# A nanobody against a Streptomyces CATRA-associated protein

A glutamate stands on a helix of our target, a CATRA-Associated Small Protein domain-containing protein from Streptomyces, offering a negative charge beside a patch of leucine and valine. What should a nanobody set against it? Every structure and binding outcome here is computed, and none comes from measurement.

The target sequence: MNDDRWARAAEDALTVLELLPDMEATPQEWARVEQLLATAVETAADRRDAEALTAAIREVKDLTGAYHGPARLPEQPPQPPGPPVLDRIPKLVQKIGRLLPGSDA

The starting nanobody: DVQLQESGGGLVQAGGSLRLSCAASGSSFRLIIMGWWRQAPGKEREFVARIILAKYPELADSVKGRFTISIDSAENTLALQMNRLKPEDTAVYYCFAYRGASYWGQGTQVTVSS

Predicted structure:
Amino acid sequence: MNDDRWARAAEDALTVLELLPDMEATPQEWARVEQLLATAVETAADRRDAEALTAAIREVKDLTGAYHGPARLPEQPPQPPGPPVLDRIPKLVQKIGRLLPGSDA
Amino acid sequence: DVQLQESGGGLVQAGGSLRLSCAASGSSFRLIIMGWWRQAPGKEREFVARIILAKYPELADSVKGRFTISIDSAENTLALQMNRLKPEDTAVYYCFAYRGASYWGQGTQVTVSS
């Protein structure tokens, strides 16, 4: 197991998860974010799969980035995350944090 | 780069309370994990409590309901409130912090007498 690669992926994931409550995205994007958190992120954490975690978190960042302005034909406006995303964050943060160095010391 | 300084240890009778503090200095960025580990004589160091991103606490099963972990943002200090102390809580308590590297304090002795 490559603990240095895992540690870097886990730290990035925690940083993104911390920012999510302050981000805005369309409801469709939040539905995809919820799916990623419930499946790809949780599974990558369970398997300590640094590449999978990095890829899943990159997609979360892309969905919640500033690239989706309300420019031409309006979709539903960007909004903060709802309970399905917010309720998953504490559990994932605790799961990922338990896998960082010093947790079992 | 980060320095941790524990305080608040001492001798207390069973059933009593203590509050440990850990001051973190040397970094302007938030530490990802802060927490408390303890080590009794002849035993391995064991997890007591941690708080992730200053927001998500987790406590060991053996201390749930008796201990509370918190961060005092006004003083930039980590705290451990220990209530209903038992003789088996006797140990050296170490402050721990993590951001890219692990940091440990020097420890503070907690002794719980019968």

Numbering runs sequentially along each chain, without an antibody scheme. Each design is compared with the incumbent, the best so far.

## CDR2 and the aromatic contacts

Does L53Y/Y56W/E58V make a better or worse predicted binder? The binder's Leu53 rests on the target's Leu14 and Glu18, Tyr56 on Pro90 and Val93, and Glu58 forms a salt bridge with Arg98. A worse one, with no reliable pose. Added bulk or the lost charge pair could be responsible.

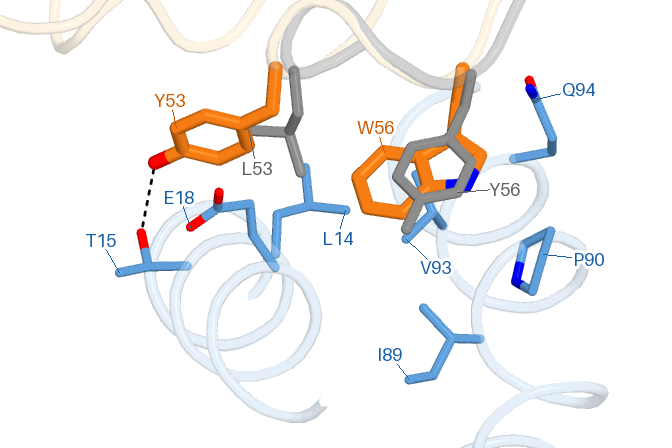
Y56W and L53Y near the target's Leu14, Glu18, Pro90 and Val93, with old side chains gray, new ones orange and target residues blue. Throughout, dashed lines are the polar contacts of just the one model drawn; a bond that most other predictions lack is treated as absent in the text.

Does R50Y improve predicted binding? The binder's Arg50 lies against the target's Arg98, two positive charges together. No, it worsens it, and the pose becomes uncertain. Arginines can stack their flat ends, so this contact may be worth its repulsion.

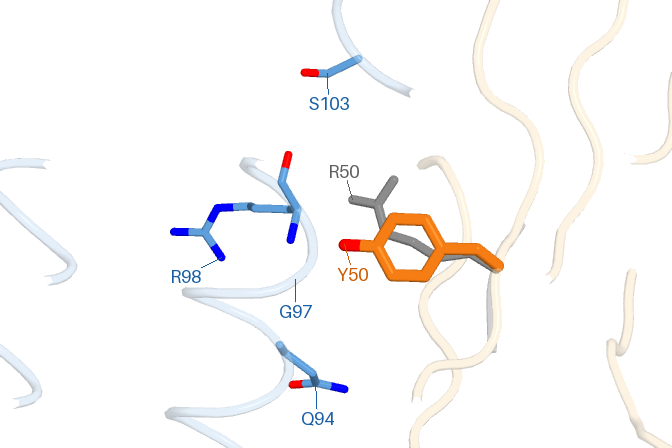
R50Y near the target's Gly97 and Arg98.

Is I33F/I52V/Y98F predicted to be better, worse or the same? Ile33 touches the target's Leu100 and Ile52 its Val93, while the binder's Tyr98 hydrogen-bonds to Glu11 and covers Leu100 and Pro101. Worse, without a dependable placement. Phenylalanine lacks tyrosine's hydrogen-bonding hydroxyl, one suspect among these mutations.

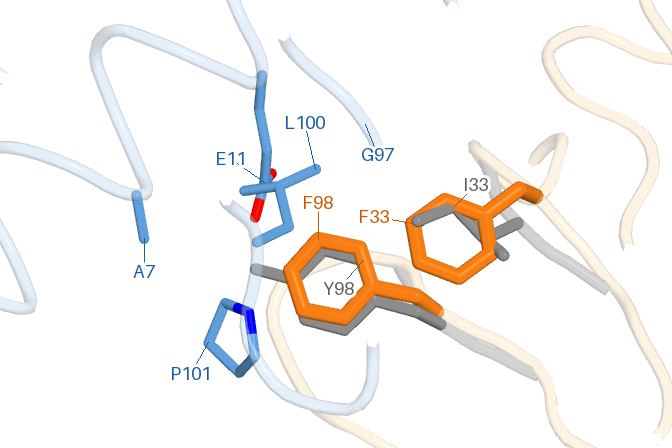
Y98F and I33F near the target's Glu11, Leu100 and Pro101.

Is predicted binding enhanced by I32R, where isoleucine leans on the target's Glu11? No, it is diminished, and no clear pose emerges. Opposite charges look inviting, but this partly greasy spot probably suits arginine poorly.

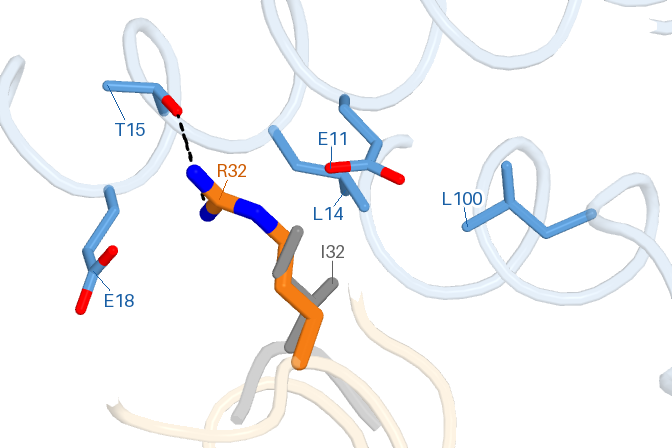
I32R near the target's Glu11, Leu14 and Thr15.

## CDR3 and the wider interface

Would S102P, at a serine that grazes the target's Pro101, help or hurt in the model? It helps, and becomes the incumbent. The proline brushes the target's Pro101 and Gly102. The binder's Ile33 gains Gly97 and Phe96 gains Ser103, while Glu58 packs less against Arg98. Proline may stiffen CDR3 in a useful shape.

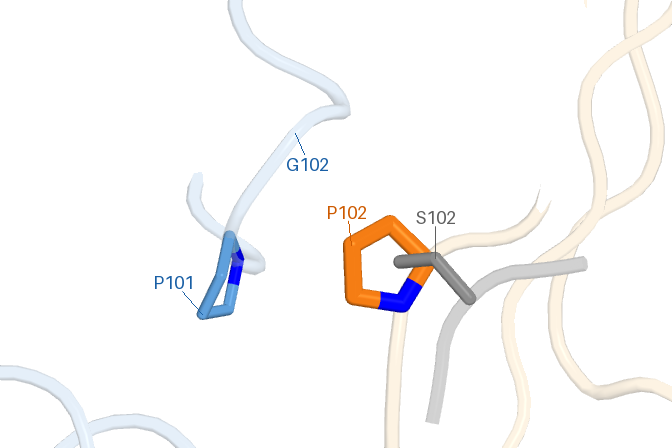
S102P beside the target's Pro101 and Gly102.

Does G100R, at a glycine just reaching the target's Glu11, improve computed binding? No, it is roughly neutral and is not kept. The arginine only skims the target's Arg8 and Glu11, apparently too lightly to matter.

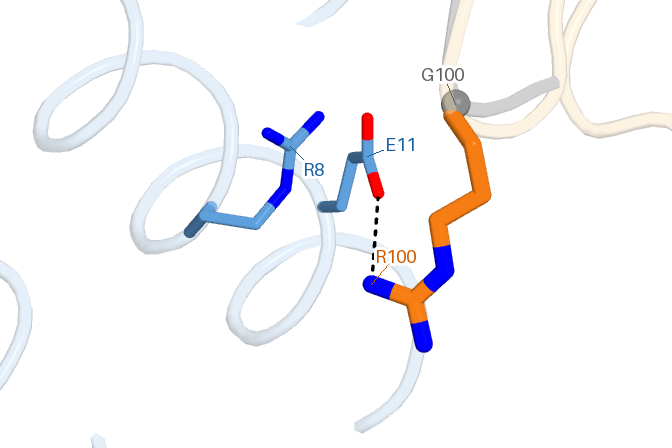
G100R near the target's Arg8 and Glu11.

How does P102E compare, replacing the proline that brushes the target's Pro101 and Gly102? It is predicted to be worse, with no settled pose. Glutamate likely frees the backbone and finds no charged partner on that loop.

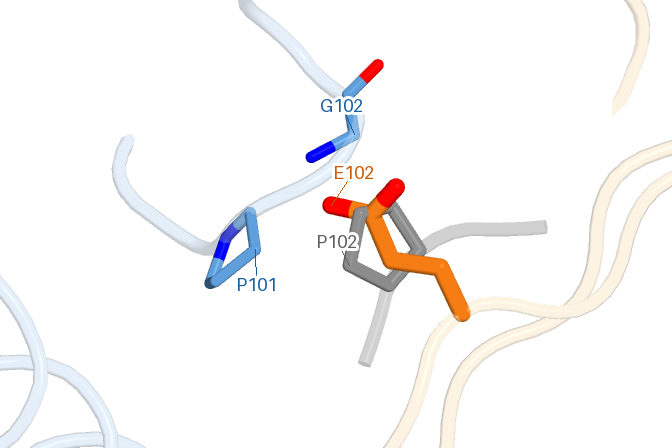
P102E beside the target's Pro101 and Gly102.

Is modelled binding enhanced by I52S/Y56H/Y98R? Ile52 meets the target's Val93, Tyr56 its Ile89, Pro90 and Val93, and Tyr98 its Glu11, Leu100 and Pro101. No, it is greatly diminished, and the pose is unresolved. Putting more polar side chains against these mostly nonpolar surfaces is a plausible cause.

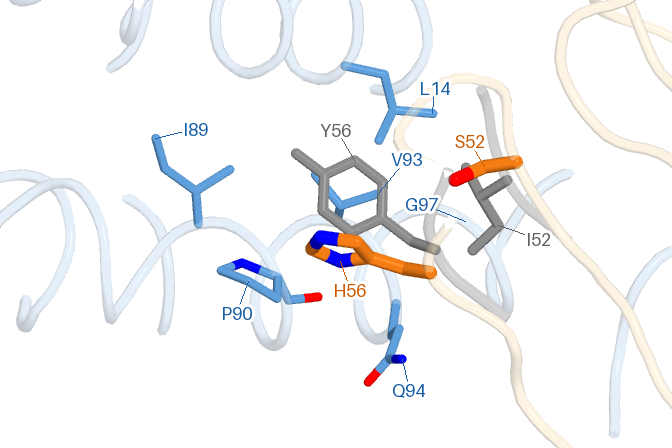
Y56H and I52S, overlaid on the earlier pose, near the target's Ile89, Pro90 and Val93.

Does I33M/P57V/G100R give a better or worse predicted binder? Ile33 contacts the target's Gly97 and Leu100, Pro57 has a backbone hydrogen bond with Gln94, and Gly100 grazes Glu11. A better one, and all three mutations carry forward. Met33 keeps only Leu100, Val57 retains the bond, and Arg100 still skims Glu11. The binder's Pro102 settles onto Gly102 as Ile32 leaves Glu11. These shifts do not clearly explain the gain.

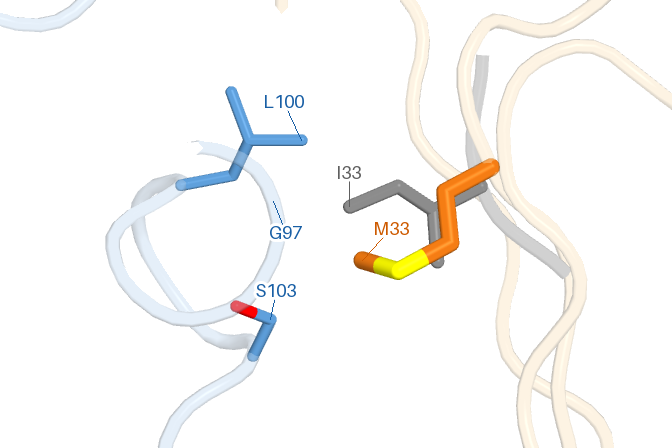
I33M near the target's Gly97, Leu100 and Ser103.

Does Y56F/V57K/E58Y improve predicted binding? Tyr56 covers the target's Ile89, Pro90 and Val93, Val57 bonds to Gln94, and Glu58 pairs with Arg98. No, it is about even, so the incumbent stays. Phe56 adds the target's Glu18, Lys57 holds no lasting contact, and Tyr58 bonds to Pro90's backbone while lying on Val93 and Gln94. The new contacts may offset the lost ones.

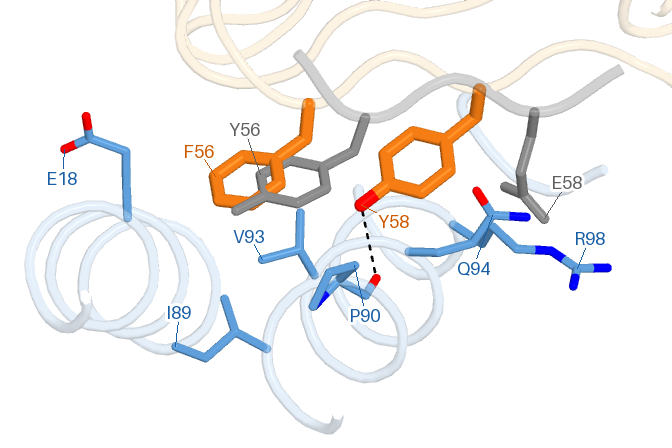
Y56F and E58Y near the target's Pro90, Val93, Gln94 and Arg98.

Is Y56W/R100P/P102I better, worse or the same in the prediction? Tyr56 sits on the target's Ile89, Pro90 and Val93, Arg100 grazes Glu11, and Pro102 rests on Gly102. Far worse, with no credible pose. Relocating a proline could reshape CDR3, and tryptophan could crowd its site, but we cannot separate the effects.

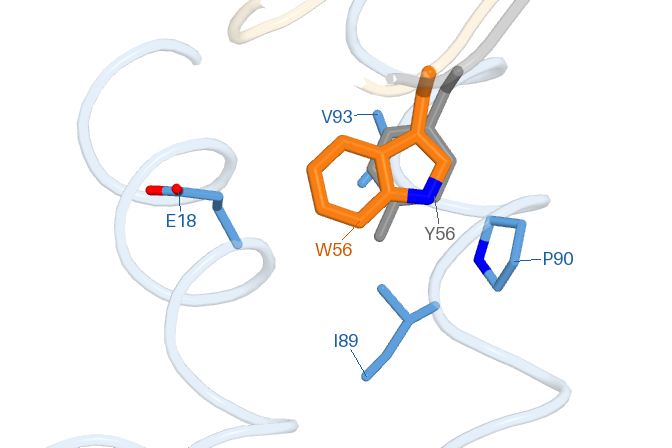
Y56W near the target's Ile89, Pro90 and Val93.

## The loops facing the glutamate helix

Is computed binding enhanced by L31P, where leucine makes no lasting target contact? No, it is diminished. Proline makes none either, but the binder's neighboring Arg30 loses its salt bridge with the target's Glu18, suggesting that CDR1 is bent out of position.

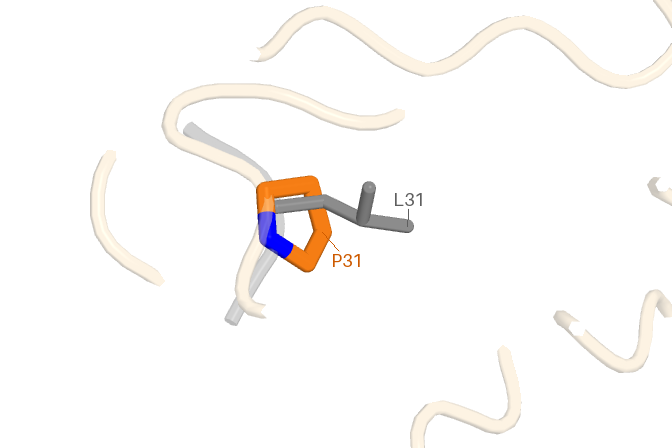
L31P, with no target residue close enough to draw.

Would R99Q, at an arginine without a steady target partner, make a better or worse predicted binder? A better one, and the new incumbent. Gln99 just reaches the target's Glu11, Ile32 returns to that glutamate, and the binder's Pro102 gains Pro101. Shedding a positive charge may help CDR3 settle near the target's Arg8.

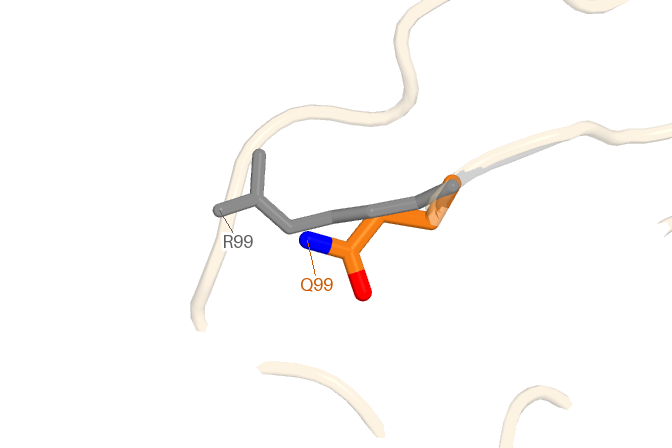
R99Q, with no target residue within drawing range.

Does S28T/I32Y/I52V improve modelled binding? Ser28 stands clear of the target, Ile32 touches its Glu11, and Ile52 its Val93. Yes, and all three are kept. Thr28 stays clear, Tyr32 spans the target's Glu11 and Leu14 and hydrogen-bonds to Thr15, and Val52 nestles against Leu14, Val93 and Gly97. The binder's Tyr98 adds a bond to Arg8. A closer fit seems likely, though no mutation earns sole credit.

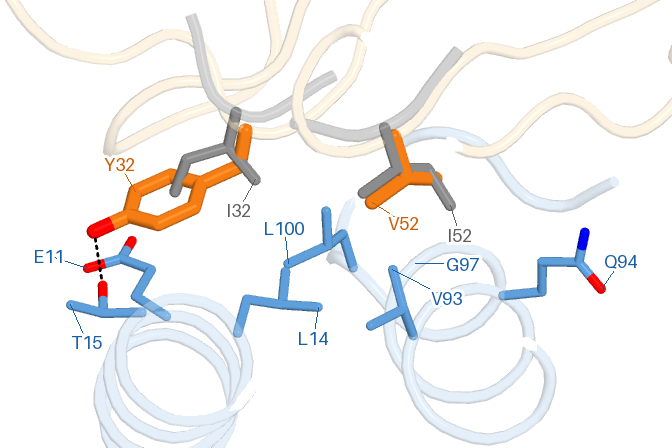
I32Y and I52V near the target's Glu11, Leu14, Thr15 and Val93.

Where does R30S/Y32A/Y98F stand against the incumbent? Arg30 pairs with the target's Glu18, Tyr32 bonds to Thr15, and Tyr98 to Arg8 and Glu11. It is predicted to be far worse, and cannot be placed reliably. Removing these polar links together probably loosens the hold on the helix.

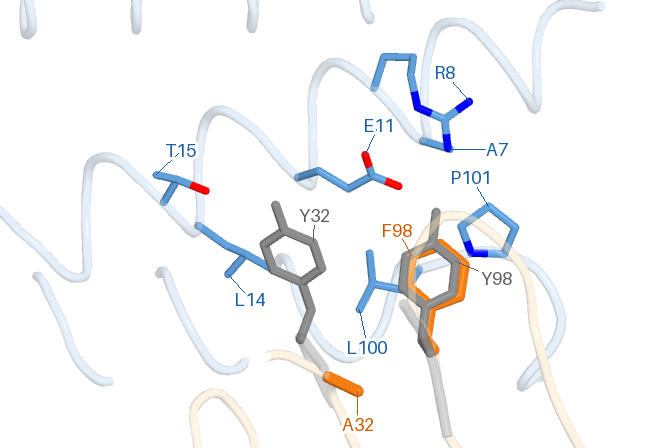
Y98F and Y32A, overlaid on the earlier pose, near the target's Arg8, Glu11 and Thr15.

## The arginine contacts and the leucine patch

Is predicted binding enhanced by R50K, at the arginine lying against the target's Arg98? No, it is sharply diminished, with no trustworthy pose. Lysine keeps the charge and tyrosine offered a flat face, yet neither substitutes, so arginine's particular reach and shape seem to matter.

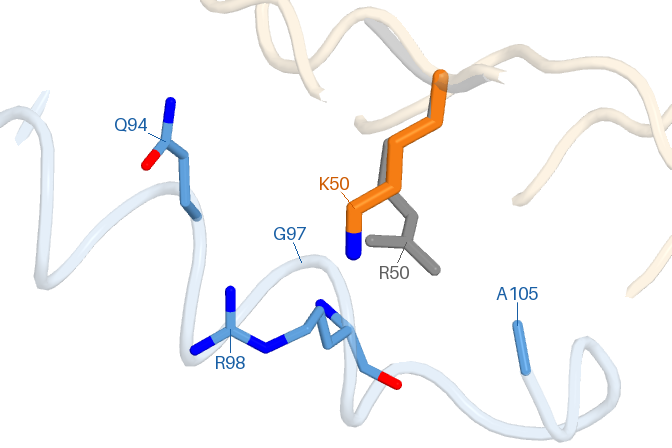
R50K, overlaid on the earlier pose, near the target's Gly97 and Arg98.

Does R50W/L53Y/P102T make a better or worse binder in the model? Arg50 meets the target's Arg98, Leu53 its Leu14, Glu18 and Val93, and Pro102 its Gly102. A much worse one, lacking a convincing pose. Either large ring may fit badly, and losing proline may loosen CDR3.

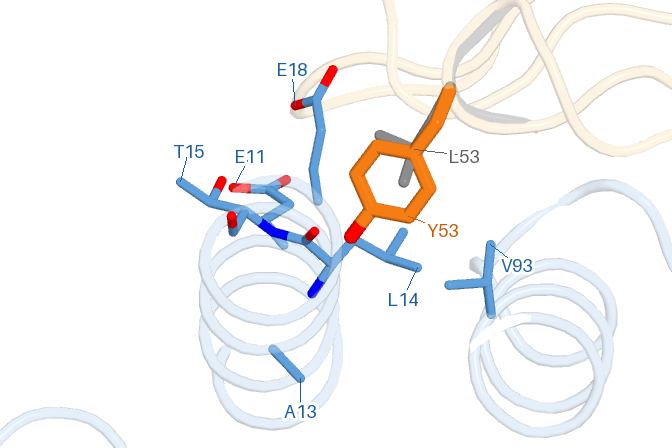
L53Y, overlaid on the earlier pose, near the target's Leu14, Glu18 and Val93.

Does L53R alone, at that leucine touching the target's Leu14, Glu18 and Val93, improve predicted binding? No, it makes it far worse and leaves the pose in doubt. Although Glu18 offers an opposite charge, the site appears to need a compact hydrophobic side chain.

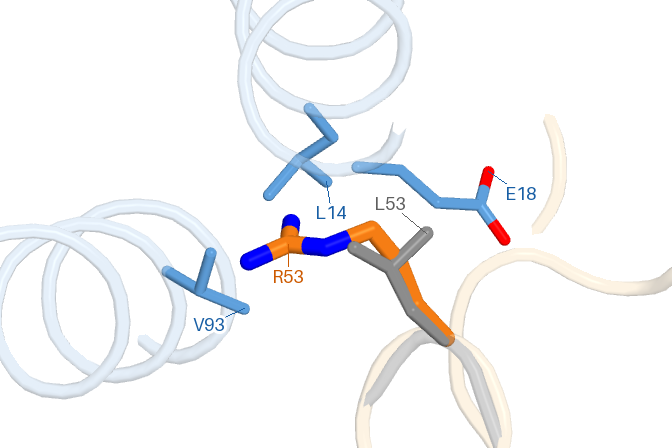
L53R, overlaid on the earlier pose, near the target's Leu14, Glu18 and Val93.

Is R100W expected to be better, worse or the same? The binder's Arg100 now forms a salt bridge with the target's Glu11 and, despite their like charges, lies against Arg8 with a backbone hydrogen bond. Far worse, with no firm placement. Since glycine was tolerated earlier, tryptophan's bulk may matter as much as the lost charge.

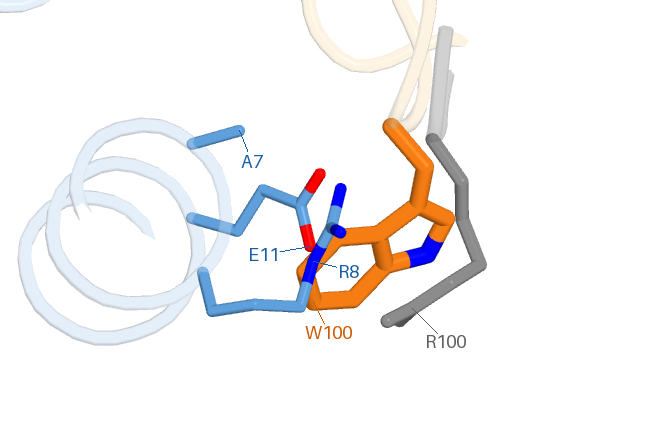
R100W, overlaid on the earlier pose, near the target's Ala7, Arg8 and Glu11.

## What this target wants

The best design carries S28T/I32Y/I33M/I52V/P57V/R99Q/G100R/S102P. It is predicted to bind far better than the start, with a confidently modelled interface.

Its sequence: DVQLQESGGGLVQAGGSLRLSCAASGSTFRLYMMGWWRQAPGKEREFVARIVLAKYVELADSVKGRFTISIDSAENTLALQMNRLKPEDTAVYYCFAYQRAPYWGQGTQVTVSS

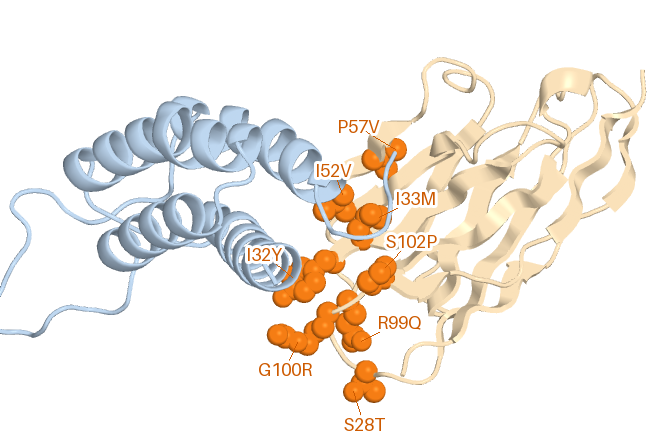
The final complex, with the target pale blue, the binder pale orange and the changed side chains as orange spheres.

Along the target's glutamate helix, the predictions favor polar partners: binder Arg30 for Glu18, Tyr32 for Thr15, and Tyr98 and Arg100 around Arg8 and Glu11. Against the target's Leu14 and Val93, they favor compact hydrophobic residues at binder positions 52 and 53, with tyrosine or perhaps phenylalanine at 56 over Pro90. The target's Arg98 is best met by Arg50, while the Glu58 salt bridge appears replaceable. Along the target's loop from Leu100 to Ser103, they favor Met33, Phe96 and Pro102, supported by framework Trp37 and Trp104, with glutamine preferred to arginine nearby at binder position 99.

In the binder, the predictions argue against arginine at 32 or 53, glutamate at 102, proline at 31, tryptophan at 100, and replacing Arg50. A nearby opposite charge is no guarantee of a better predicted fit.